Substitutions in a minibinder against ribosomal protein eL30

The binder covered a helical surface of large ribosomal subunit protein eL30 from the DPANN group, where leucines, a tyrosine and a histidine lay among charged side chains. All structures and effects described here were predicted by a structural model and were not verified by experiment.

Target sequence: MDVNIEIRRAVDTGKVDFGEKQTEKNILKGNGELIIISSNAKKLLKERLEHYSKLSEIPFYEFPGTSNELGSVCGKPFAVSVMTVLNKGKSKIIEIKDTEQTTKKKVTRKNPKKTTKKTVKDK

Starting binder, 66 residues: NEEYREIVRILREHLEYLDQDDEPGRDEAREFAYEELVYYYEKLGDRRGVRETRRKLRRLRRRMRQ

Folding the sequences together gives this model.
């Protein structure tokens, strides 16, 4: 798989969000099929997002380039440190789980949905 | 609803993870988590959760300014 081609295809034919805060919110909601972060993202950001991704069971992938390179791959005029793939579209990007390193966890595709629990009485 | 309770659970687990290590710079991660936690406690109508979390957020912000 050519990762750059598949990332761009996800951007062009699917749905993605860019940015640290938007990605954190997407992970919390269980929205997203894959999280992509650049290699030069801040260490504490990588650790934080990786932990949230583990809890939400969304695959987490470190792109082997800088935020400038990831932005260029996405066809954007800005640097991309982190992004959410909400829908892969026609891409095969979610198959990246077979690459070197994202692979210590099982992939839970789709928005994770917890089993129902009792509602709060004061609705 | 059920989605909001799951988000609250995730935020609380993340905060416990952060509390195991007092690295500099983790205060920004705590602040984000508390802000989101207040929002979702409000959506759930959990007034106790809102009150307690806002208190923690104020303490955190005071500490960050020192």
């Amino acid at each position: 798989m050519d990762v750059n081609i598949e990332i761009r295809r996800a951007v062009d034919t699917g749905k993605v969000d860019f940015g640290e805060k938007q990605t954190e919110k997407n992970i919390l909601k269980g929205n997203g099929e894959l999280i992509i972060i650049s290699s030069n993202a801040k260490k504490l950001l990588k650790e934080r997002l990786e932990h949230y991704s583990k809890l939400s069971e969304i695959p987490f992938y470190e792109f082997p380039g800088t935020s400038n390179e990831l932005g260029s791959v996405c066809g954007k005029p800005f640097a991309v440190s982190v992004m959410t793939v909400l829908n892969k579209g026609k891409s095969k990007i979610i198959e990246i789980k077979d690459t070197e390193q994202t692979t210590k966890k099982k992939v839970t595709r789709k928005n994770p949905k917890k089993t129902t629990k009792k509602t709060v009485k004061d609705k | 609803n059920e989605e909001y309770r799951e988000i609250v659970r995730i935020l609380r687990e993340h905060l416990e993870y952060l509390d195991q290590d007092d690295e500099p710079g983790r205060d920004e991660a705590r602040e984000f988590a508390y802000e989101e936690l207040v929002y979702y406690y409000e959506k759930l109508g959990d007034r106790r959760g809102v009150r307690e979390t806002r208190r923690k957020l104020r303490r955190l912000r005071r500490r960050m300014r020192q």

The binder met this surface with its first two helices. Each candidate was made from, and compared with, the best design up to that point, called the parent sequence.

The first candidate was E6G+R26I+A29D. In binder helix 2, Arg26 formed a salt bridge with target Glu47 and Ala29 lay against target Arg48, while Glu6 in helix 1 had no lasting contact. The interface was predicted to bind far worse. The binder could not be placed reliably, and no single substitution could be blamed.

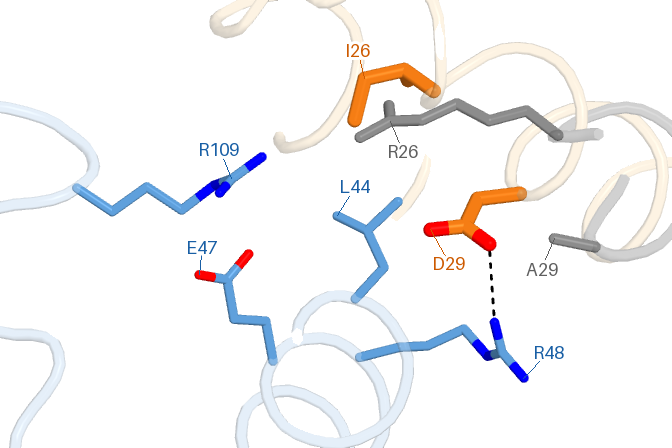
A29D and R26I near target Leu44, Glu47 and Arg48, with old side chains in gray, new ones in orange and target residues in blue. The close-ups each come from a single predicted structure, whose polar contacts are dashed; a bond that most other predictions lack is treated as absent in the text.

R26I alone replaced the arginine that paired with target Glu47. In the model, it seemed highly unfavorable to binding. No dependable binding mode emerged, suggesting that the starting arrangement relied on a salt bridge that isoleucine cannot form.

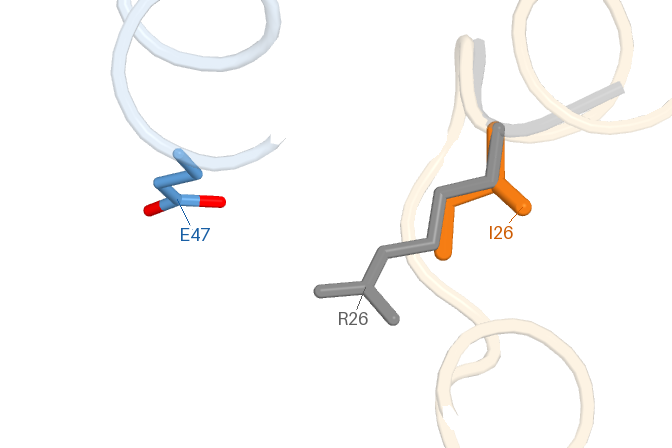
R26I beside target Glu47, overlaid on the parent pose.

I7H+L11M+E13R+E23R changed three helix 1 contacts: Ile7 with target Leu28 and Lys29, Leu11 with target Leu28 and Tyr52, and Glu13 with target Leu55. The binder's loop residue Glu23 sat near the like-charged target Glu47. By the model's reckoning, this was a much weaker binder, with no well-defined position. Disturbing the nonpolar contacts may have outweighed any relief of charge repulsion.

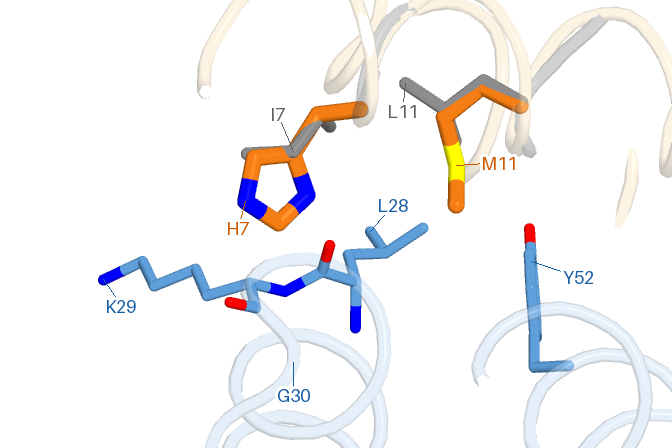
L11M and I7H near target Leu28, Lys29 and Tyr52, overlaid on the parent pose.

E2Q+A33K+Y40Q+L44K involved more peripheral binder residues. Ala33 grazed target Tyr52, Tyr40 grazed target Lys29, and binder Glu2 and Leu44 made no persistent contact. Predicted binding was far worse, and the placement was uncertain. A lysine at position 33 might have crowded the interface, or the helix 2 changes might have loosened the binder's fold.

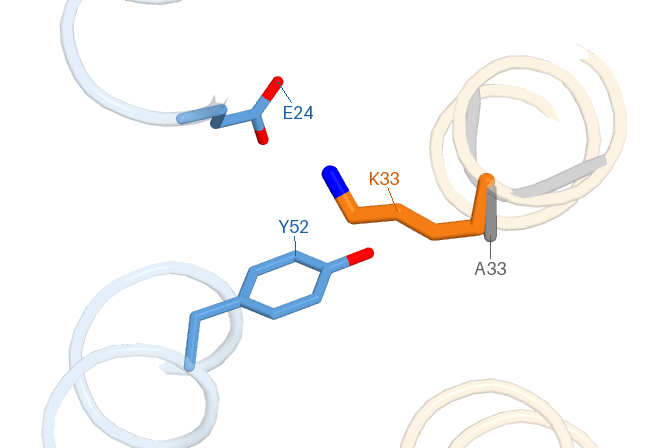
A33K near target Glu24 and Tyr52, overlaid on the parent pose.

In H14Y+R26F+E36Y, aromatic residues went into both helices. Binder His14 had rested among target Arg48, His51 and Tyr52, hydrogen bonding to His51; Arg26 had paired with target Glu47, and Glu36 had touched target Leu28. The set appeared very unfavorable to modelled binding. No reliable complex formed, plausibly because the histidine's hydrogen bond and the salt bridge were removed together.

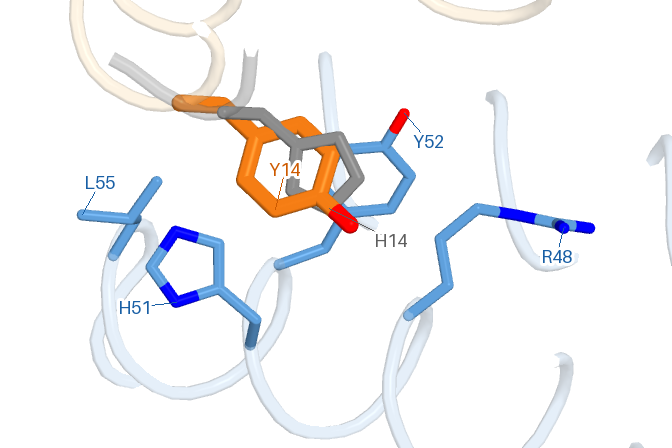
H14Y with target Arg48, His51, Tyr52 and Leu55.

L11R+E13L+A29F+L44V altered the binder's contacts with target Leu28 and Tyr52 (from Leu11), Leu55 (from Glu13) and Arg48 (from Ala29), along with the noncontacting binder Leu44. The model judged this a far weaker binder and could not settle its orientation. Placing a charged arginine against nonpolar target surface was one possible cause.

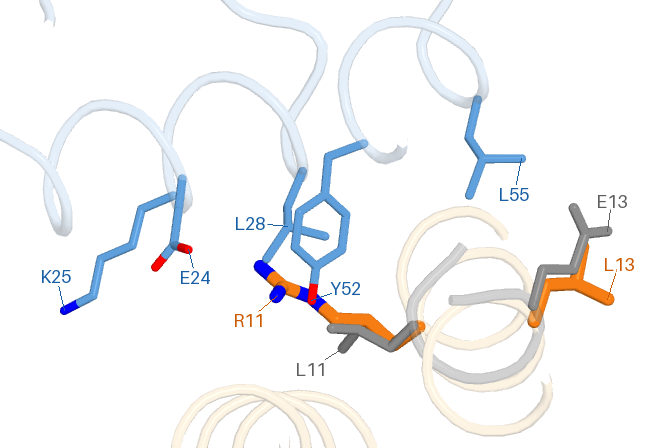
L11R and E13L near target Leu28, Tyr52 and Leu55, overlaid on the parent pose.

I7Y enlarged the helix 1 residue that lay against target Leu28 and Lys29. For this variant, the interface was computed to bind far worse. No trustworthy contacts could be assigned, but the bulky phenol ring probably fitted poorly where a compact aliphatic side chain had sat.

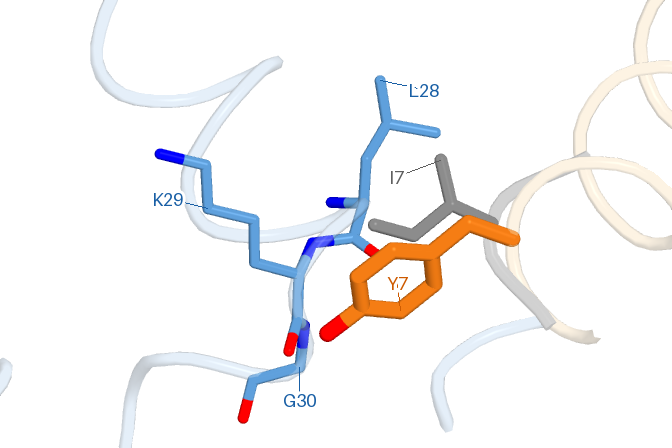
I7Y near target Leu28, Lys29 and Gly30, overlaid on the parent pose.

I7Y+L11F+Y17F put rings in place of binder Ile7 and Leu11, both on target Leu28, and removed the hydroxyl from Tyr17, which touched target His51. The combination seemed strongly unfavorable to predicted binding and left the pose unresolved. Because I7Y had done the same alone, little could be inferred about either phenylalanine.

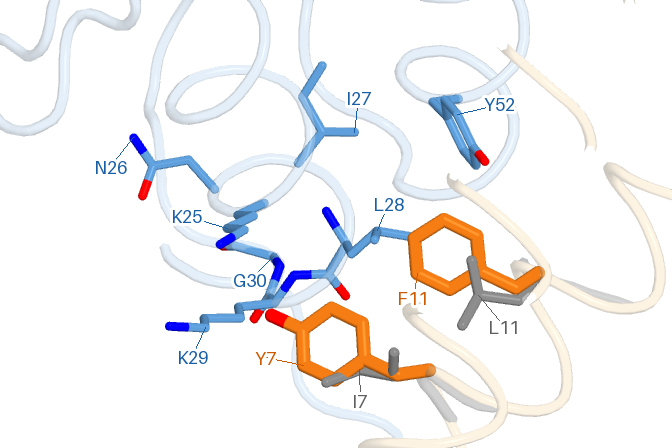
I7Y and L11F near target Leu28, Lys29 and Tyr52, overlaid on the parent pose.

Y17E exchanged the helix 1 ring resting on target His51 for a carboxylate. By the model's estimate, the variant was a much weaker binder than the parent sequence. It could not be docked with confidence, suggesting that the histidine needed a broad packing partner or that added negative charge suited this region poorly.

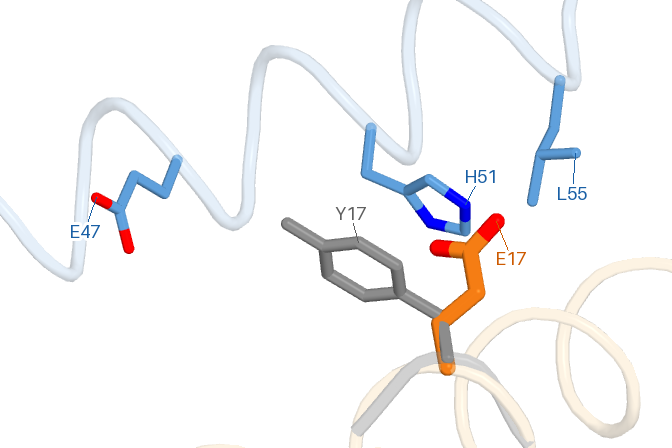
Y17E near target Glu47, His51 and Leu55, overlaid on the parent pose.

E6R+I10W+H14T lay entirely in helix 1. Glu6 had no regular partner, Ile10 nestled among target Leu28, Tyr52 and Leu55, and His14 hydrogen bonded to target His51. The interface was predicted to be far weaker, with no clear geometry. Tryptophan may have been too large for the nonpolar patch, and threonine too short to reach the target histidine.

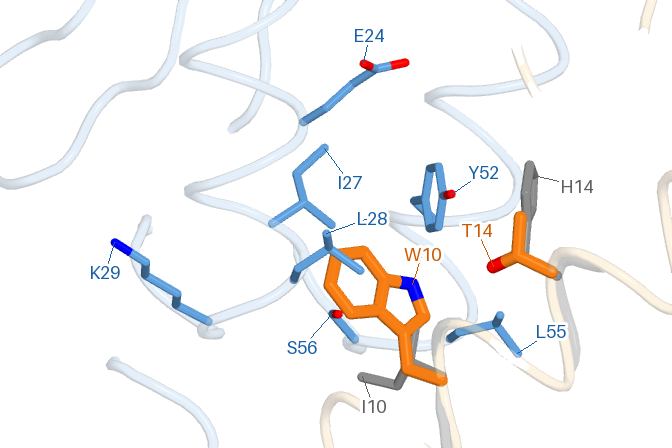
I10W and H14T near target Leu28, Tyr52 and Leu55, overlaid on the parent pose.

F32Y added a hydroxyl to the helix 2 ring that contacted target Glu24 and Leu28. It appeared favorable to modelled binding, and the candidate became the parent sequence. Tyr32 hydrogen bonded to target Glu24 and lay against both that residue and target Arg48. The binder shifted, so that its Glu36 gained a hydrogen bond to target Tyr52 while approaching the like-charged target Glu24. Binder Leu11, Arg26 and Ala29 lost their respective interactions with target Leu28, Glu47 and Arg48. The new hydrogen bonds apparently supported an arrangement that no longer needed the salt bridge.

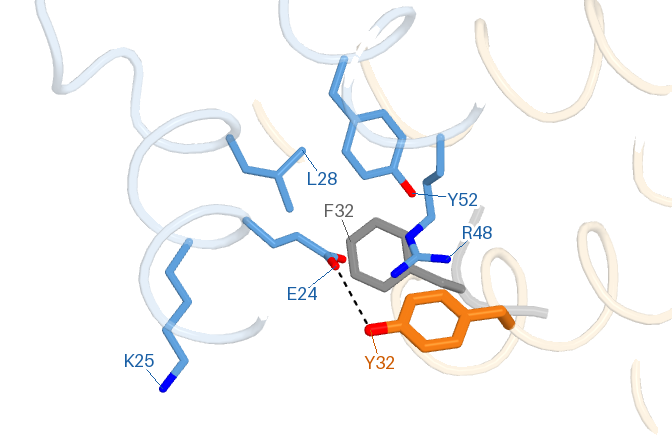
F32Y with target Glu24, Leu28, Arg48 and Tyr52.

L11I+A29L+L60V followed. In the new parent sequence, Leu11 touched target Tyr52, Ala29 only brushed target Leu44, and Leu60 in helix 3 had no stable target contact. By the model's reckoning, this was a stronger binder, and all three substitutions were kept. Ile11 met target Leu28, Leu29 reached target Leu44 and Glu47, and Val60 stayed out of the interface. Added nonpolar contact at position 29 was a plausible contributor, though it was not tested alone.

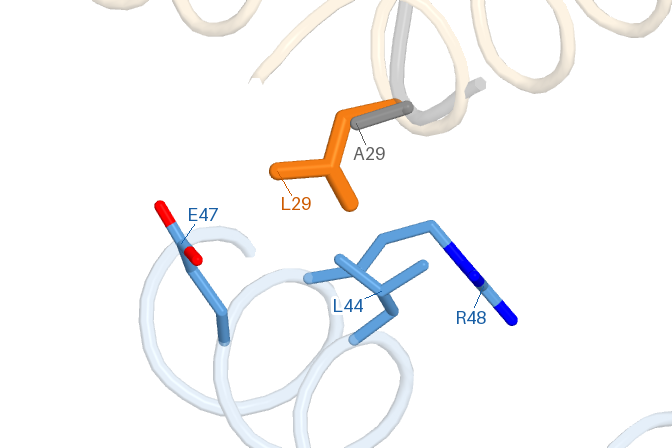
A29L with target Leu44, Glu47 and Arg48.

I7Y+Y17F+E36N changed the binder residues on target Leu28 and His51, plus the glutamate that bonded to target Tyr52 near target Glu24. The variant was predicted to bind far worse and had no reliable placement. This agreed with the earlier result for I7Y alone, so any benefit from removing the charge at position 36 remained unknown.

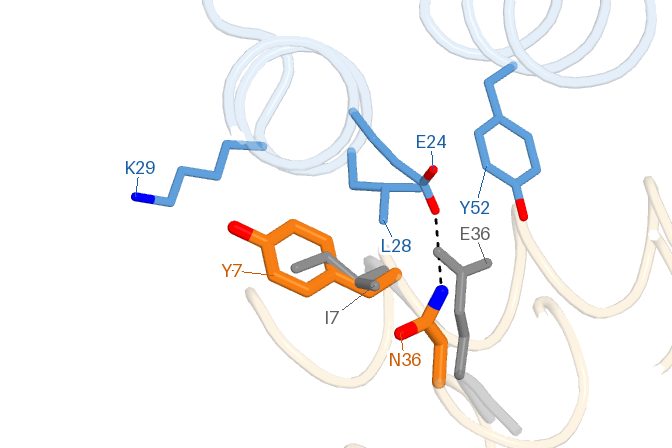
I7Y and E36N with target Glu24, Leu28, Lys29 and Tyr52.

Y32F removed the hydroxyl through which the binder hydrogen bonded to target Glu24. Placed in the parent sequence, it seemed highly unfavorable to computed binding. Phe32 still leaned on target Arg48 but no longer engaged Glu24. Together with the forward substitution, this pointed to the hydroxyl's hydrogen bond as an anchor.

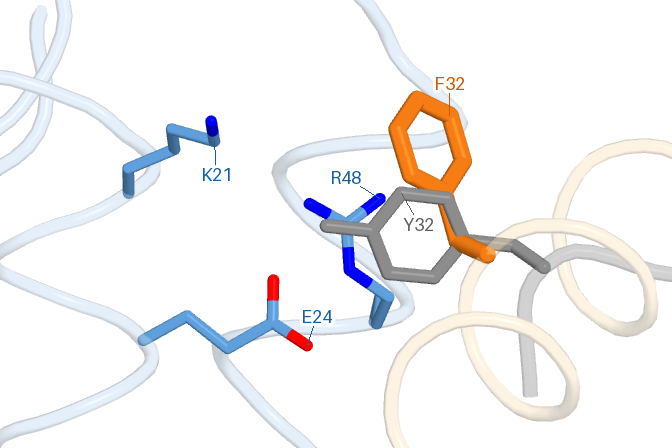
Y32F with target Lys21, Glu24 and Arg48.

E16R+Y39D+T53S+R65A spanned all three binder helices, at positions without sustained target contact. The model rated the variant a stronger binder, and it became the parent sequence. None of the new residues made a lasting contact either, so the contacts did not explain the gain.

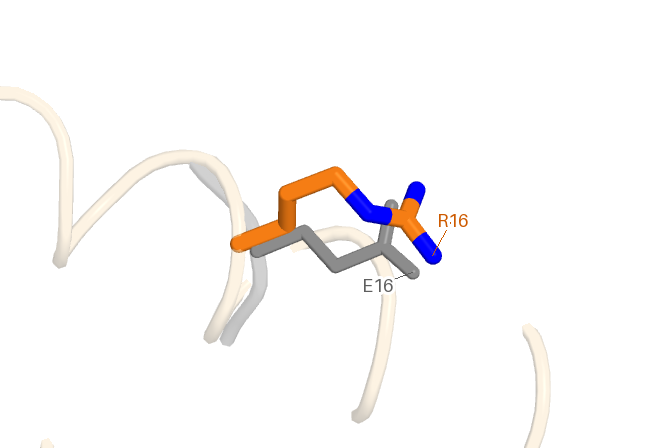
E16R, with no target residue close enough to be drawn.

In I7V+R26K+L29Y, the replaced Ile7 had lain on target Leu28, Arg26 had scarcely reached target Glu47, and Leu29 had covered target Leu44 and Glu47. Predicted binding was far worse. Yet Val7 kept its contact, Lys26 formed a salt bridge with target Glu47, Tyr29 added target Lys43, and His14 gained target Arg48. The contacts did not account for the loss, although a smaller residue at position 7 or a larger one at 29 might have fitted less well.

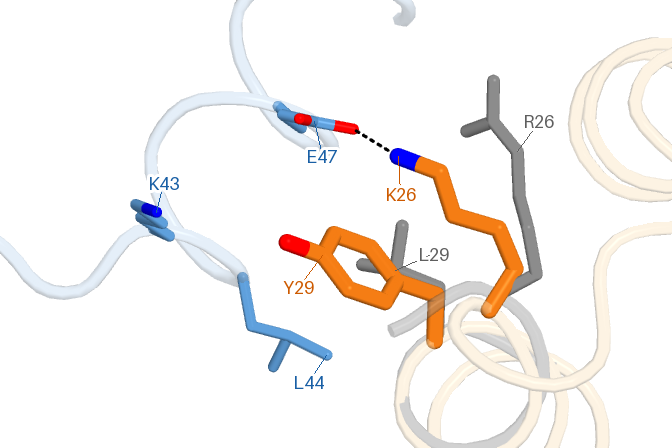
L29Y and R26K near target Lys43, Leu44 and Glu47, with the parent binder overlaid on the new pose.

E13Y+H14Y+G25L replaced binder Glu13 on target Leu55, His14 on target His51 and Tyr52, and the loop residue Gly25, which skimmed target Leu44. The set seemed very unfavorable to binding in the model. Tyr13 and Leu25 lay against the respective leucines, and Tyr14 touched target Arg48, His51 and Tyr52 but lacked the hydrogen bond to His51. Losing that bond, or the glycine's backbone freedom, may have cost more than the added packing returned.

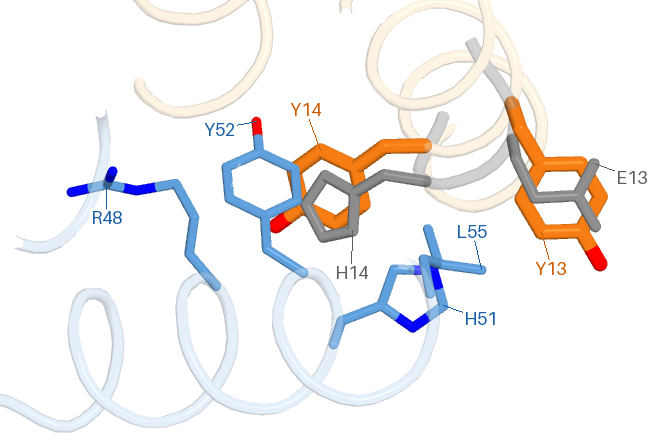
H14Y and E13Y with target Arg48, His51, Tyr52 and Leu55.

Y32W substituted an indole for the binder phenol that bonded to target Glu24 and rested on target Arg48. By the model's reckoning, this was a far weaker binder, whose position could not be established. Tryptophan is bulkier and holds its hydrogen bond donor elsewhere, so it probably could not reproduce the tyrosine's geometry.

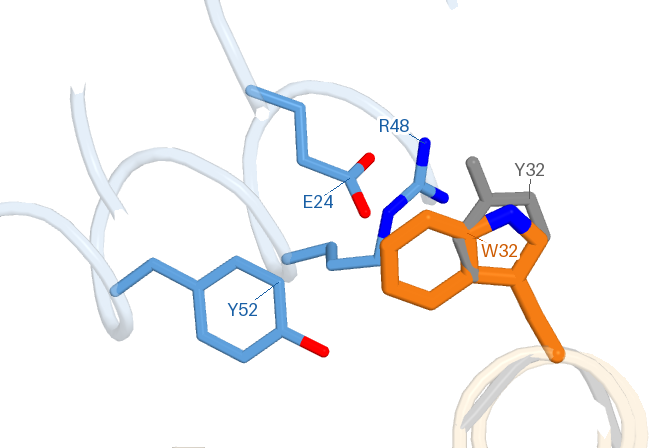
Y32W near target Glu24, Arg48 and Tyr52, overlaid on the parent pose.

The best design overall carried L11I+E16R+A29L+F32Y+Y39D+T53S+L60V+R65A. It was predicted to bind far better than the starting binder, through a confidently modelled interface.

Final sequence: NEEYREIVRIIREHLRYLDQDDEPGRDELREYAYEELVDYYEKLGDRRGVRESRRKLRRVRRRMAQ

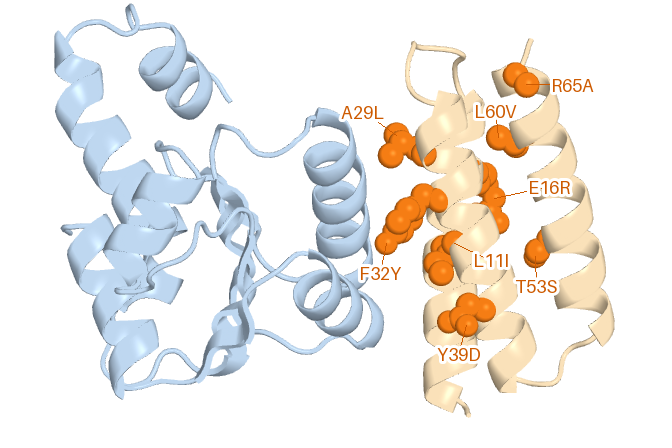
The final complex, with the target in pale blue, the binder in pale orange and side chains that differ from the start as orange spheres.

On binder helix 1, the predictions favored compact aliphatic residues over the target's nonpolar patch, with Ile7 on target Leu28 and Ile10 among target Leu28, Tyr52 and Leu55. Target His51 was served by a hydrogen bond from binder His14 and by the ring of Tyr17. On helix 2, the clearest preference was for tyrosine at position 32, bonded to target Glu24. Leucine at position 29 suited target Leu44 and Glu47, although that evidence came from combined substitutions. The final interface also joined binder Glu3 to target Lys29 by a salt bridge, Glu36 to target Tyr52 by a hydrogen bond, and Glu13 and Glu28 to target Leu55 and Leu44 by packing, none of which was tested singly.

The predictions disfavored tyrosine at binder position 7, glutamate at 17, phenylalanine or tryptophan at 32 and, in the starting pose, isoleucine at 26. Every combination that replaced Ile10 or His14 also fared poorly. Overall, they favored closely fitting nonpolar side chains and well-placed hydrogen bonds over bulk that merely touched more of the target.